The starting design is a 122-residue nanobody that lies across helix and strand surfaces of a HicB family antitoxin (type II toxin-antitoxin system) from a Patescibacteria bacterium.

Target sequence: MTNNLNLNLSVSIFKEGKYFIAYSSALDISTAGKTFEESKKRFNEVVQIFFEETSKKGKLEETLSNLGWQKIKQQWSPPTFISHIQEEIRVQVPA

Starting nanobody: QVQLQESGGGLVQAGDSLRLSCTTSGSDLSLFNMGWFRQAPGEEREFGASIRTNGRTNYADSVKGRFTISRDNAKNTVYLQMNSLKAEDTAVYYCAASVRASGIRAENALYWGQGTQVTVSS

Predicted complex (target, then binder):
Amino acid sequence: MTNNLNLNLSVSIFKEGKYFIAYSSALDISTAGKTFEESKKRFNEVVQIFFEETSKKGKLEETLSNLGWQKIKQQWSPPTFISHIQEEIRVQVPA
Amino acid sequence: QVQLQESGGGLVQAGDSLRLSCTTSGSDLSLFNMGWFRQAPGEEREFGASIRTNGRTNYADSVKGRFTISRDNAKNTVYLQMNSLKAEDTAVYYCAASVRASGIRAENALYWGQGTQVTVSS
């Protein structure tokens, strides 16, 4: 039997050199693609791999709990997403 | 079913070089952060080197400057070039794969190879 889990995750995609990096803080998962669309596709693949393999090892609940997920009424919920922001931060670096 | 298979181990003299390979089947290597770990008899498995999906590398202090990790995603293969080998490099070398953004560690690896023995005699 397969349990279907529909997730609504916040995913950040940013460029690092020649690569587009897809990242989810809720899962601590990332992967890379050579294009924006490839990174999105690969991210979906690695999320599936993460849940399957972690579940097979009996480590899914422990791993999600360590990532700040909560089990409420037999359902796992990710940490609540509030916002993405960009801030200007002034830093003085010793000379 | 994803499988990792190491090869290239053997018996060598101190100062020699070896190149290990790790081939991925059942999935696309480019999805994973990859790492090499090693375990000497009676010791815990220890981190050696890692390479991320974007090509960033990290090395344990004990191998830095002597070992080089690389990946060839088109061949589904990760390599560990080991130069200036020492007796303390004697161990079973394991390839590992992870998807964790914080980096590959033994506890977050999803897949492990069977290991390949490297023996360095003095």

Numbering runs sequentially along each chain, not by an antibody convention. In CDR1, L31 and F32 rest on a target helix spanning R42 to I49, while CDR2 reaches target E16 and Y19. CDR3 runs beside the target strand from D28 to S30 and extends to target E53 and K57. Every structure here, and every gain, loss or lack of change, is a computational estimate rather than a measurement.

Substitutions are always in the nanobody, and each round is compared with the parent, the best design so far.

The first round, S102→Y + L110→S, ranks far lower. In the parent's CDR3, S102 hydrogen-bonds to target D28, while L110 lies against target E53 and bonds through its backbone to target K57. The variant cannot be placed reliably, so its contacts are unknown.

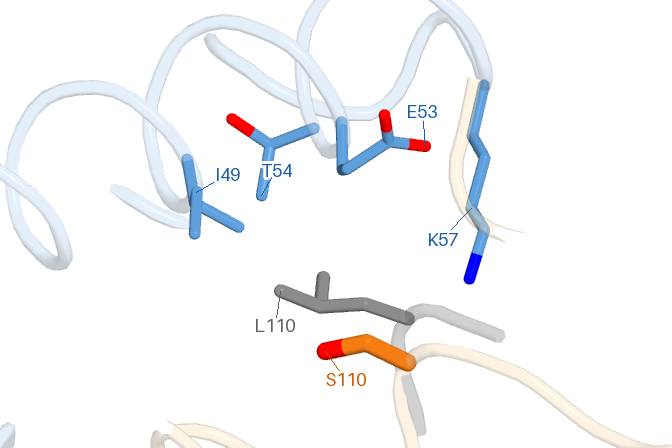
L110→S near target E53 and K57, with the old side chain gray, the new one orange and target residues blue, as in all close-ups. Throughout, dashed lines are the polar contacts of just the one model drawn; the discussion ignores those that don't recur across predictions.

With S102→H + L110→M, predicted affinity falls sharply, again without a dependable model. Methionine keeps position 110 hydrophobic, but histidine puts a ring where a small hydroxyl meets target D28. Crowding there is plausible, though unproven.

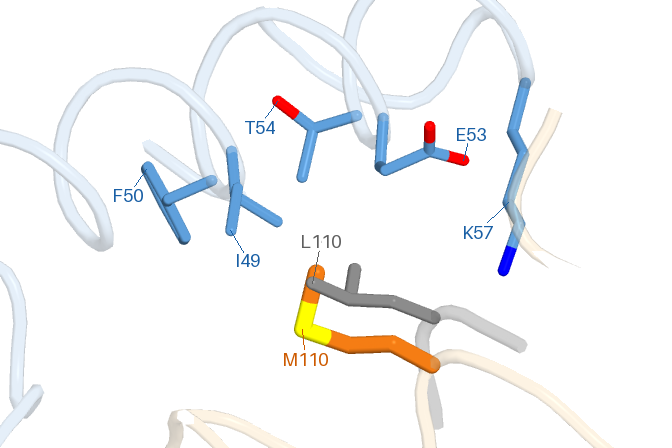
L110→M beside target F50, E53 and K57.

L31→I + S102→Y gives weaker predicted binding. The parent's L31 nestles against target R42, E45 and V46, and isoleucine branches closer to the backbone, which may fit less well. The variant's placement is uncertain, and either substitution could be responsible.

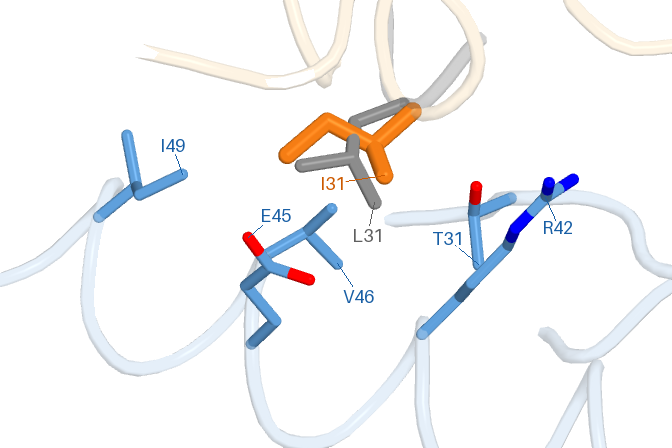
L31→I among target R42, E45 and V46.

S30→T + L31→N ranks lower. Threonine preserves serine's hydrogen bond to target R42. Asparagine adds another and still touches target V46, but gives up leucine's packing against target R42 and E45. A polar bond seems a poor exchange for that nonpolar cover.

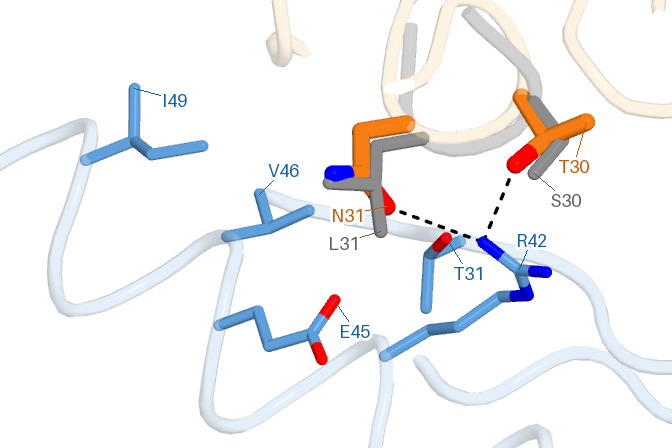
S30→T and L31→N facing target R42, E45 and V46.

Predicted affinity rises with D28→K + S30→A. The nanobody's D28 only grazes target R42, whereas lysine forms a salt bridge with target E45, despite lying near the positive R42. Alanine surrenders the hydrogen bond to target R42 and keeps only light contact. The new charge pair probably outweighs these costs, and both substitutions enter the parent.

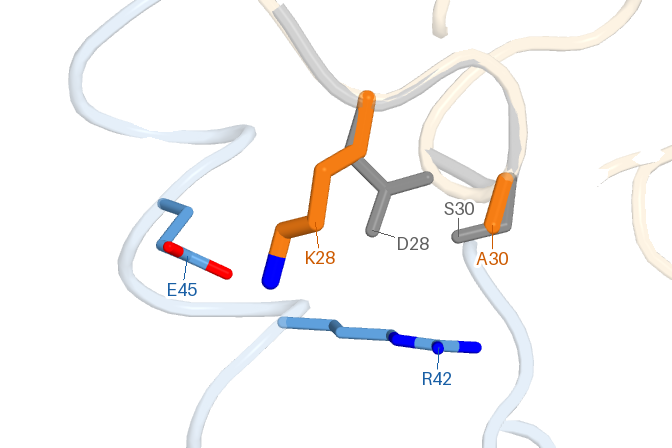
D28→K and S30→A near target R42 and E45.

A30→D + R100→F is predicted to destabilize the complex severely. Aspartate gains a salt bridge to target R42, and phenylalanine reaches target I29 and F50, but R100's salt bridge to target D28 disappears. Elsewhere, nanobody K28 loses target E45, L31 loses a backbone bond to target T31, and V99 leaves target F50. The new contacts apparently cannot repay the wider disruption.

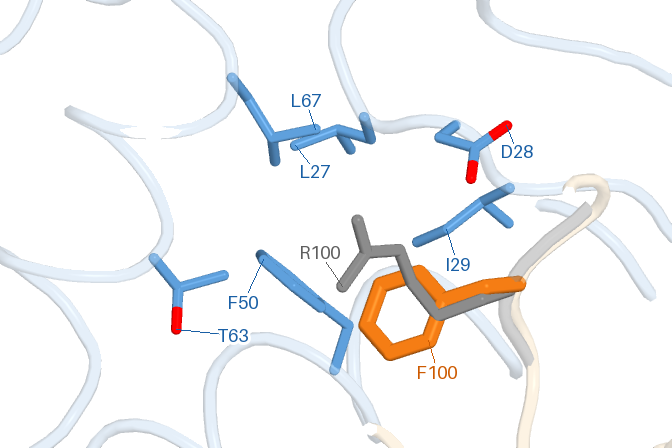
R100→F among target D28, I29 and F50.

For F32→Q + R56→S, predicted affinity is lower. Glutamine abandons phenylalanine's hydrophobic contact with target I49 and bonds to target S30 instead. In CDR2, serine cannot replace arginine's salt bridge to target E16. Nanobody L29 and N73 gain contacts, but K28's salt bridge and L31's backbone bond go, suggesting a shifted fit.

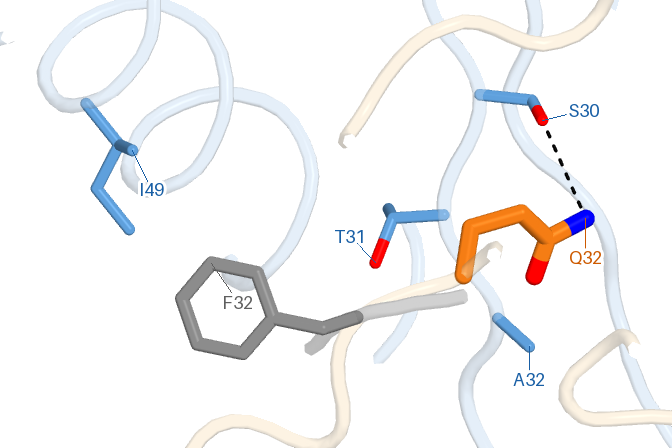
F32→Q with target S30, T31 and I49.

S27→G + L110→R ranks much lower and yields no trustworthy arrangement. In CDR1, S27 only brushes target I49, so it has little contact to lose. Arginine at 110 might pair with target E53, but it also brings positive charge toward target K57.

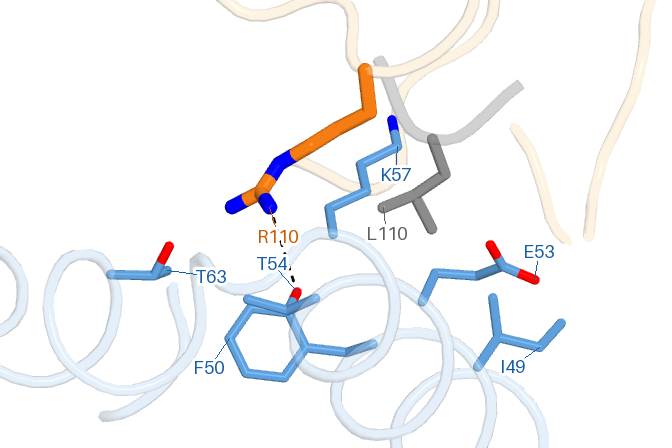
L110→R near target E53, T54 and K57.

Predicted binding is far weaker with L31→I + V99→L. The parent's V99 fits against target I29, V46 and F50 and makes a backbone-to-backbone bond with target S30, while L31 shares target V46. The variant has no reliable placement, but the result suggests that this patch depends on shape as well as hydrophobicity.

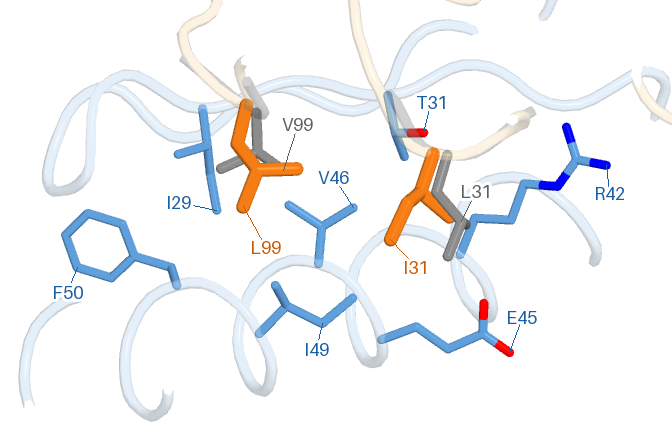
L31→I and V99→L around target I29, V46 and F50.

S102→T + Y111→T lowers predicted affinity. Threonine at 102 keeps one hydrogen bond to target D28 but loses the backbone bond. At CDR3 position 111, tyrosine covers target I49 and E53 and bonds to the latter, whereas threonine merely skims target K57. Nanobody A101 also loses packing against target I29 and S30, and a new backbone bond from nanobody V2 to target E53 apparently does not compensate.

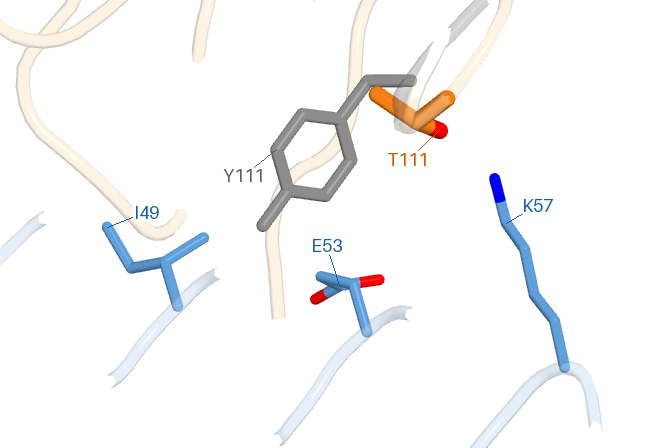
Y111→T beside target I49, E53 and K57.

S27→G + Y111→F is predicted to stabilize the complex. Phenylalanine retains the contacts with target I49 and E53 without tyrosine's hydrogen bond, so the ring appears to matter more than the hydroxyl. Glycine makes no lasting contact, and nanobody K28 no longer sits near target R42, which may relieve repulsion. Both are carried forward, and glycine's presence here points to L110→R as the likelier cause of the earlier drop.

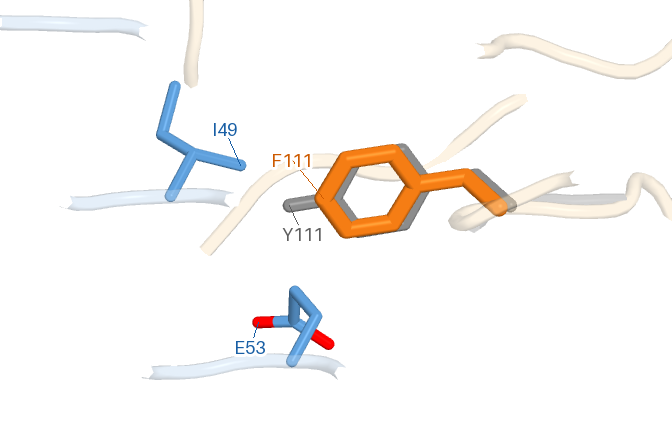
Y111→F against target I49 and E53.

With A109→W + L110→Y, predicted affinity falls steeply. Both parent residues in this stretch of CDR3 bond to target K57 through their backbones. Two large rings might disturb that geometry, but the model is too uncertain to show it.

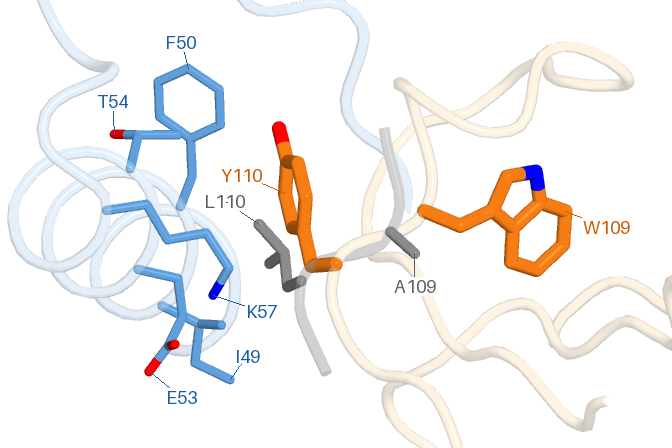
A109→W and L110→Y near target E53 and K57.

F32→I + R56→G ranks far lower, with no settled binding position. It removes the ring on target I49 and the charge paired with target E16. These two nanobody positions have again changed together, so their contributions cannot be separated.

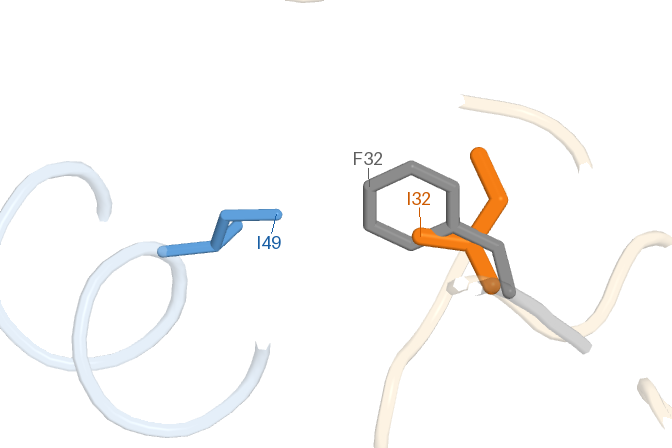
F32→I next to target I49.

V99→T + L110→Q makes predicted binding much weaker. Threonine resembles valine in shape and keeps target I29, V46 and the backbone bond to target S30, but loses target F50. Glutamine retains the backbone bond to target K57 without leucine's packing on target E53. Nanobody S102 also loses both bonds to target D28. Added polarity at these two packing sites seems to loosen CDR3.

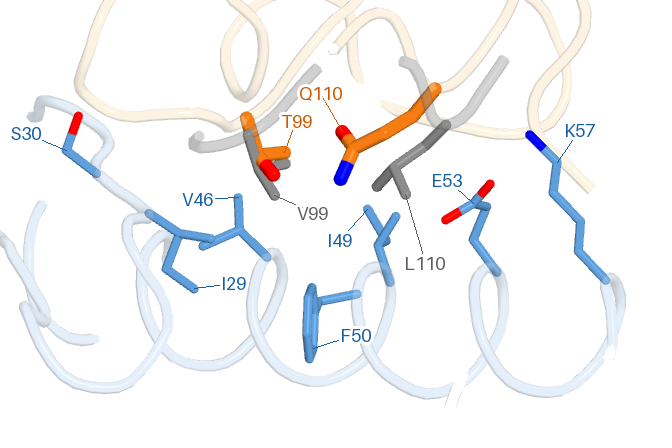
V99→T and L110→Q with target I29, V46, F50 and E53.

Predicted affinity rises greatly with N33→H + N54→G. In CDR1, N33 has no persistent contact, whereas histidine lies against target S30 and bonds to both its side chain and backbone. In CDR2, glycine gives up asparagine's bond to target E16 and most of its contact with target Y19 and I21. Meanwhile, nanobody R52 gains a bond to target S30, T53 settles against target A32, and A101 adds a backbone bond to target D28. Glycine may let the loop approach the strand that histidine grips, though neither is tested alone. The pair joins the parent.

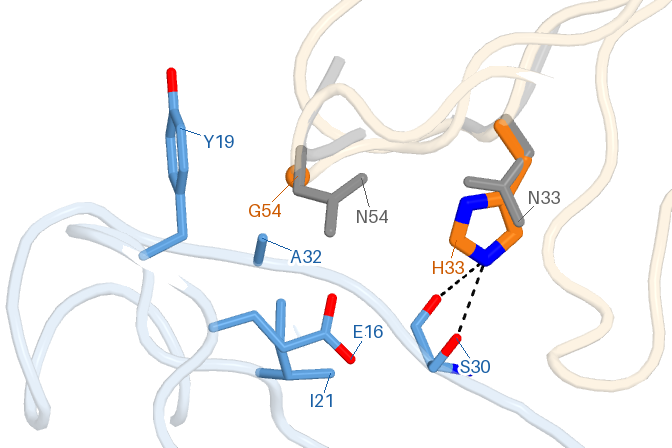
N33→H and N54→G with target E16, Y19, I21, S30 and A32.

A101→Q + F111→N ranks lower. Glutamine keeps the backbone bonds to target D28 and adds a bond to target S30, but loses alanine's packing against target D28 and I29. Nanobody R52 loses its own bond to target S30, while A109 gains a backbone bond to target K57. Asparagine, like threonine before it, leaves target I49 and E53, again suggesting that position 111 benefits from a ring.

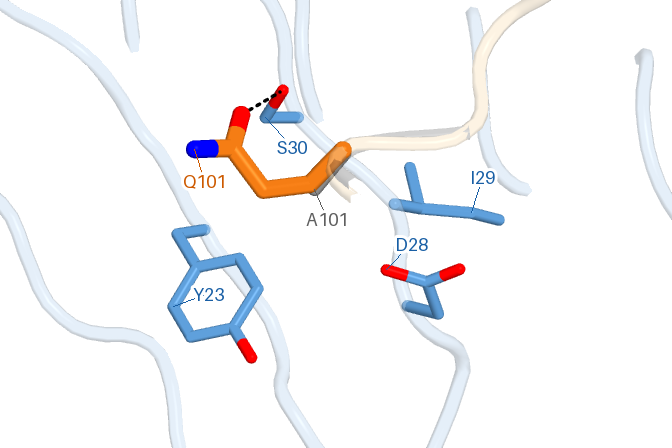
A101→Q among target Y23, D28, I29 and S30.

The best design overall carries S27→G + D28→K + S30→A + N33→H + N54→G + Y111→F. It ranks far higher than the start, and its interface is modelled with confidence.

Best design: QVQLQESGGGLVQAGDSLRLSCTTSGGKLALFHMGWFRQAPGEEREFGASIRTGGRTNYADSVKGRFTISRDNAKNTVYLQMNSLKAEDTAVYYCAASVRASGIRAENALFWGQGTQVTVSS

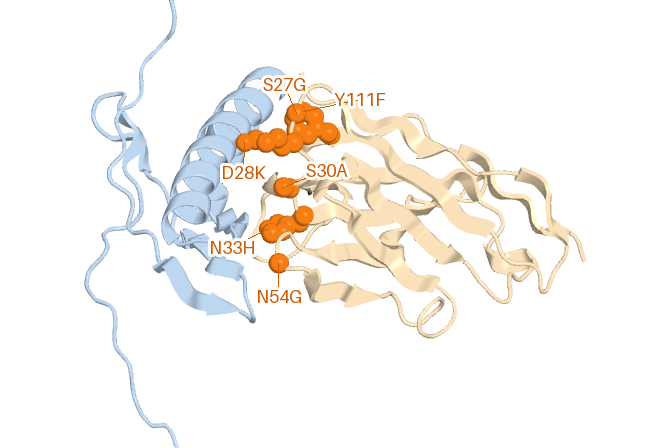
The whole complex, with the target pale blue, the nanobody pale orange and side chains that differ from the start as orange spheres.

The predictions favor a binder that hydrogen-bonds along the target's D28 to A32 strand while covering the neighboring helix with nonpolar side chains. On the strand, the nanobody's V99 and A101 pair backbone to backbone, small A101 and S102 fit beside target D28, and H33 and R52 engage target S30, with glycine at 54 nearby. On the helix, the preferred nanobody residues are leucine at 31 and 110, valine at 99 and phenylalanine at 32 and 111, together covering target V46, I49, F50 and E53. Positive residues at nanobody positions 28, 56 and 100 meet target E45, E16 and D28, respectively.

The predictions disfavor designs with rings at 102, replacements for L110, polar or reshaped side chains at 31 and 99, or loss of the rings at 32 and 111 or the arginines at 56 and 100. Because every substitution comes paired with another, these preferences are inferences. Repeatedly, a new polar contact fails to lift a design that gives up close packing or an existing salt bridge, although the loss of N54's contacts shows that a trade can succeed when the strand is engaged more fully.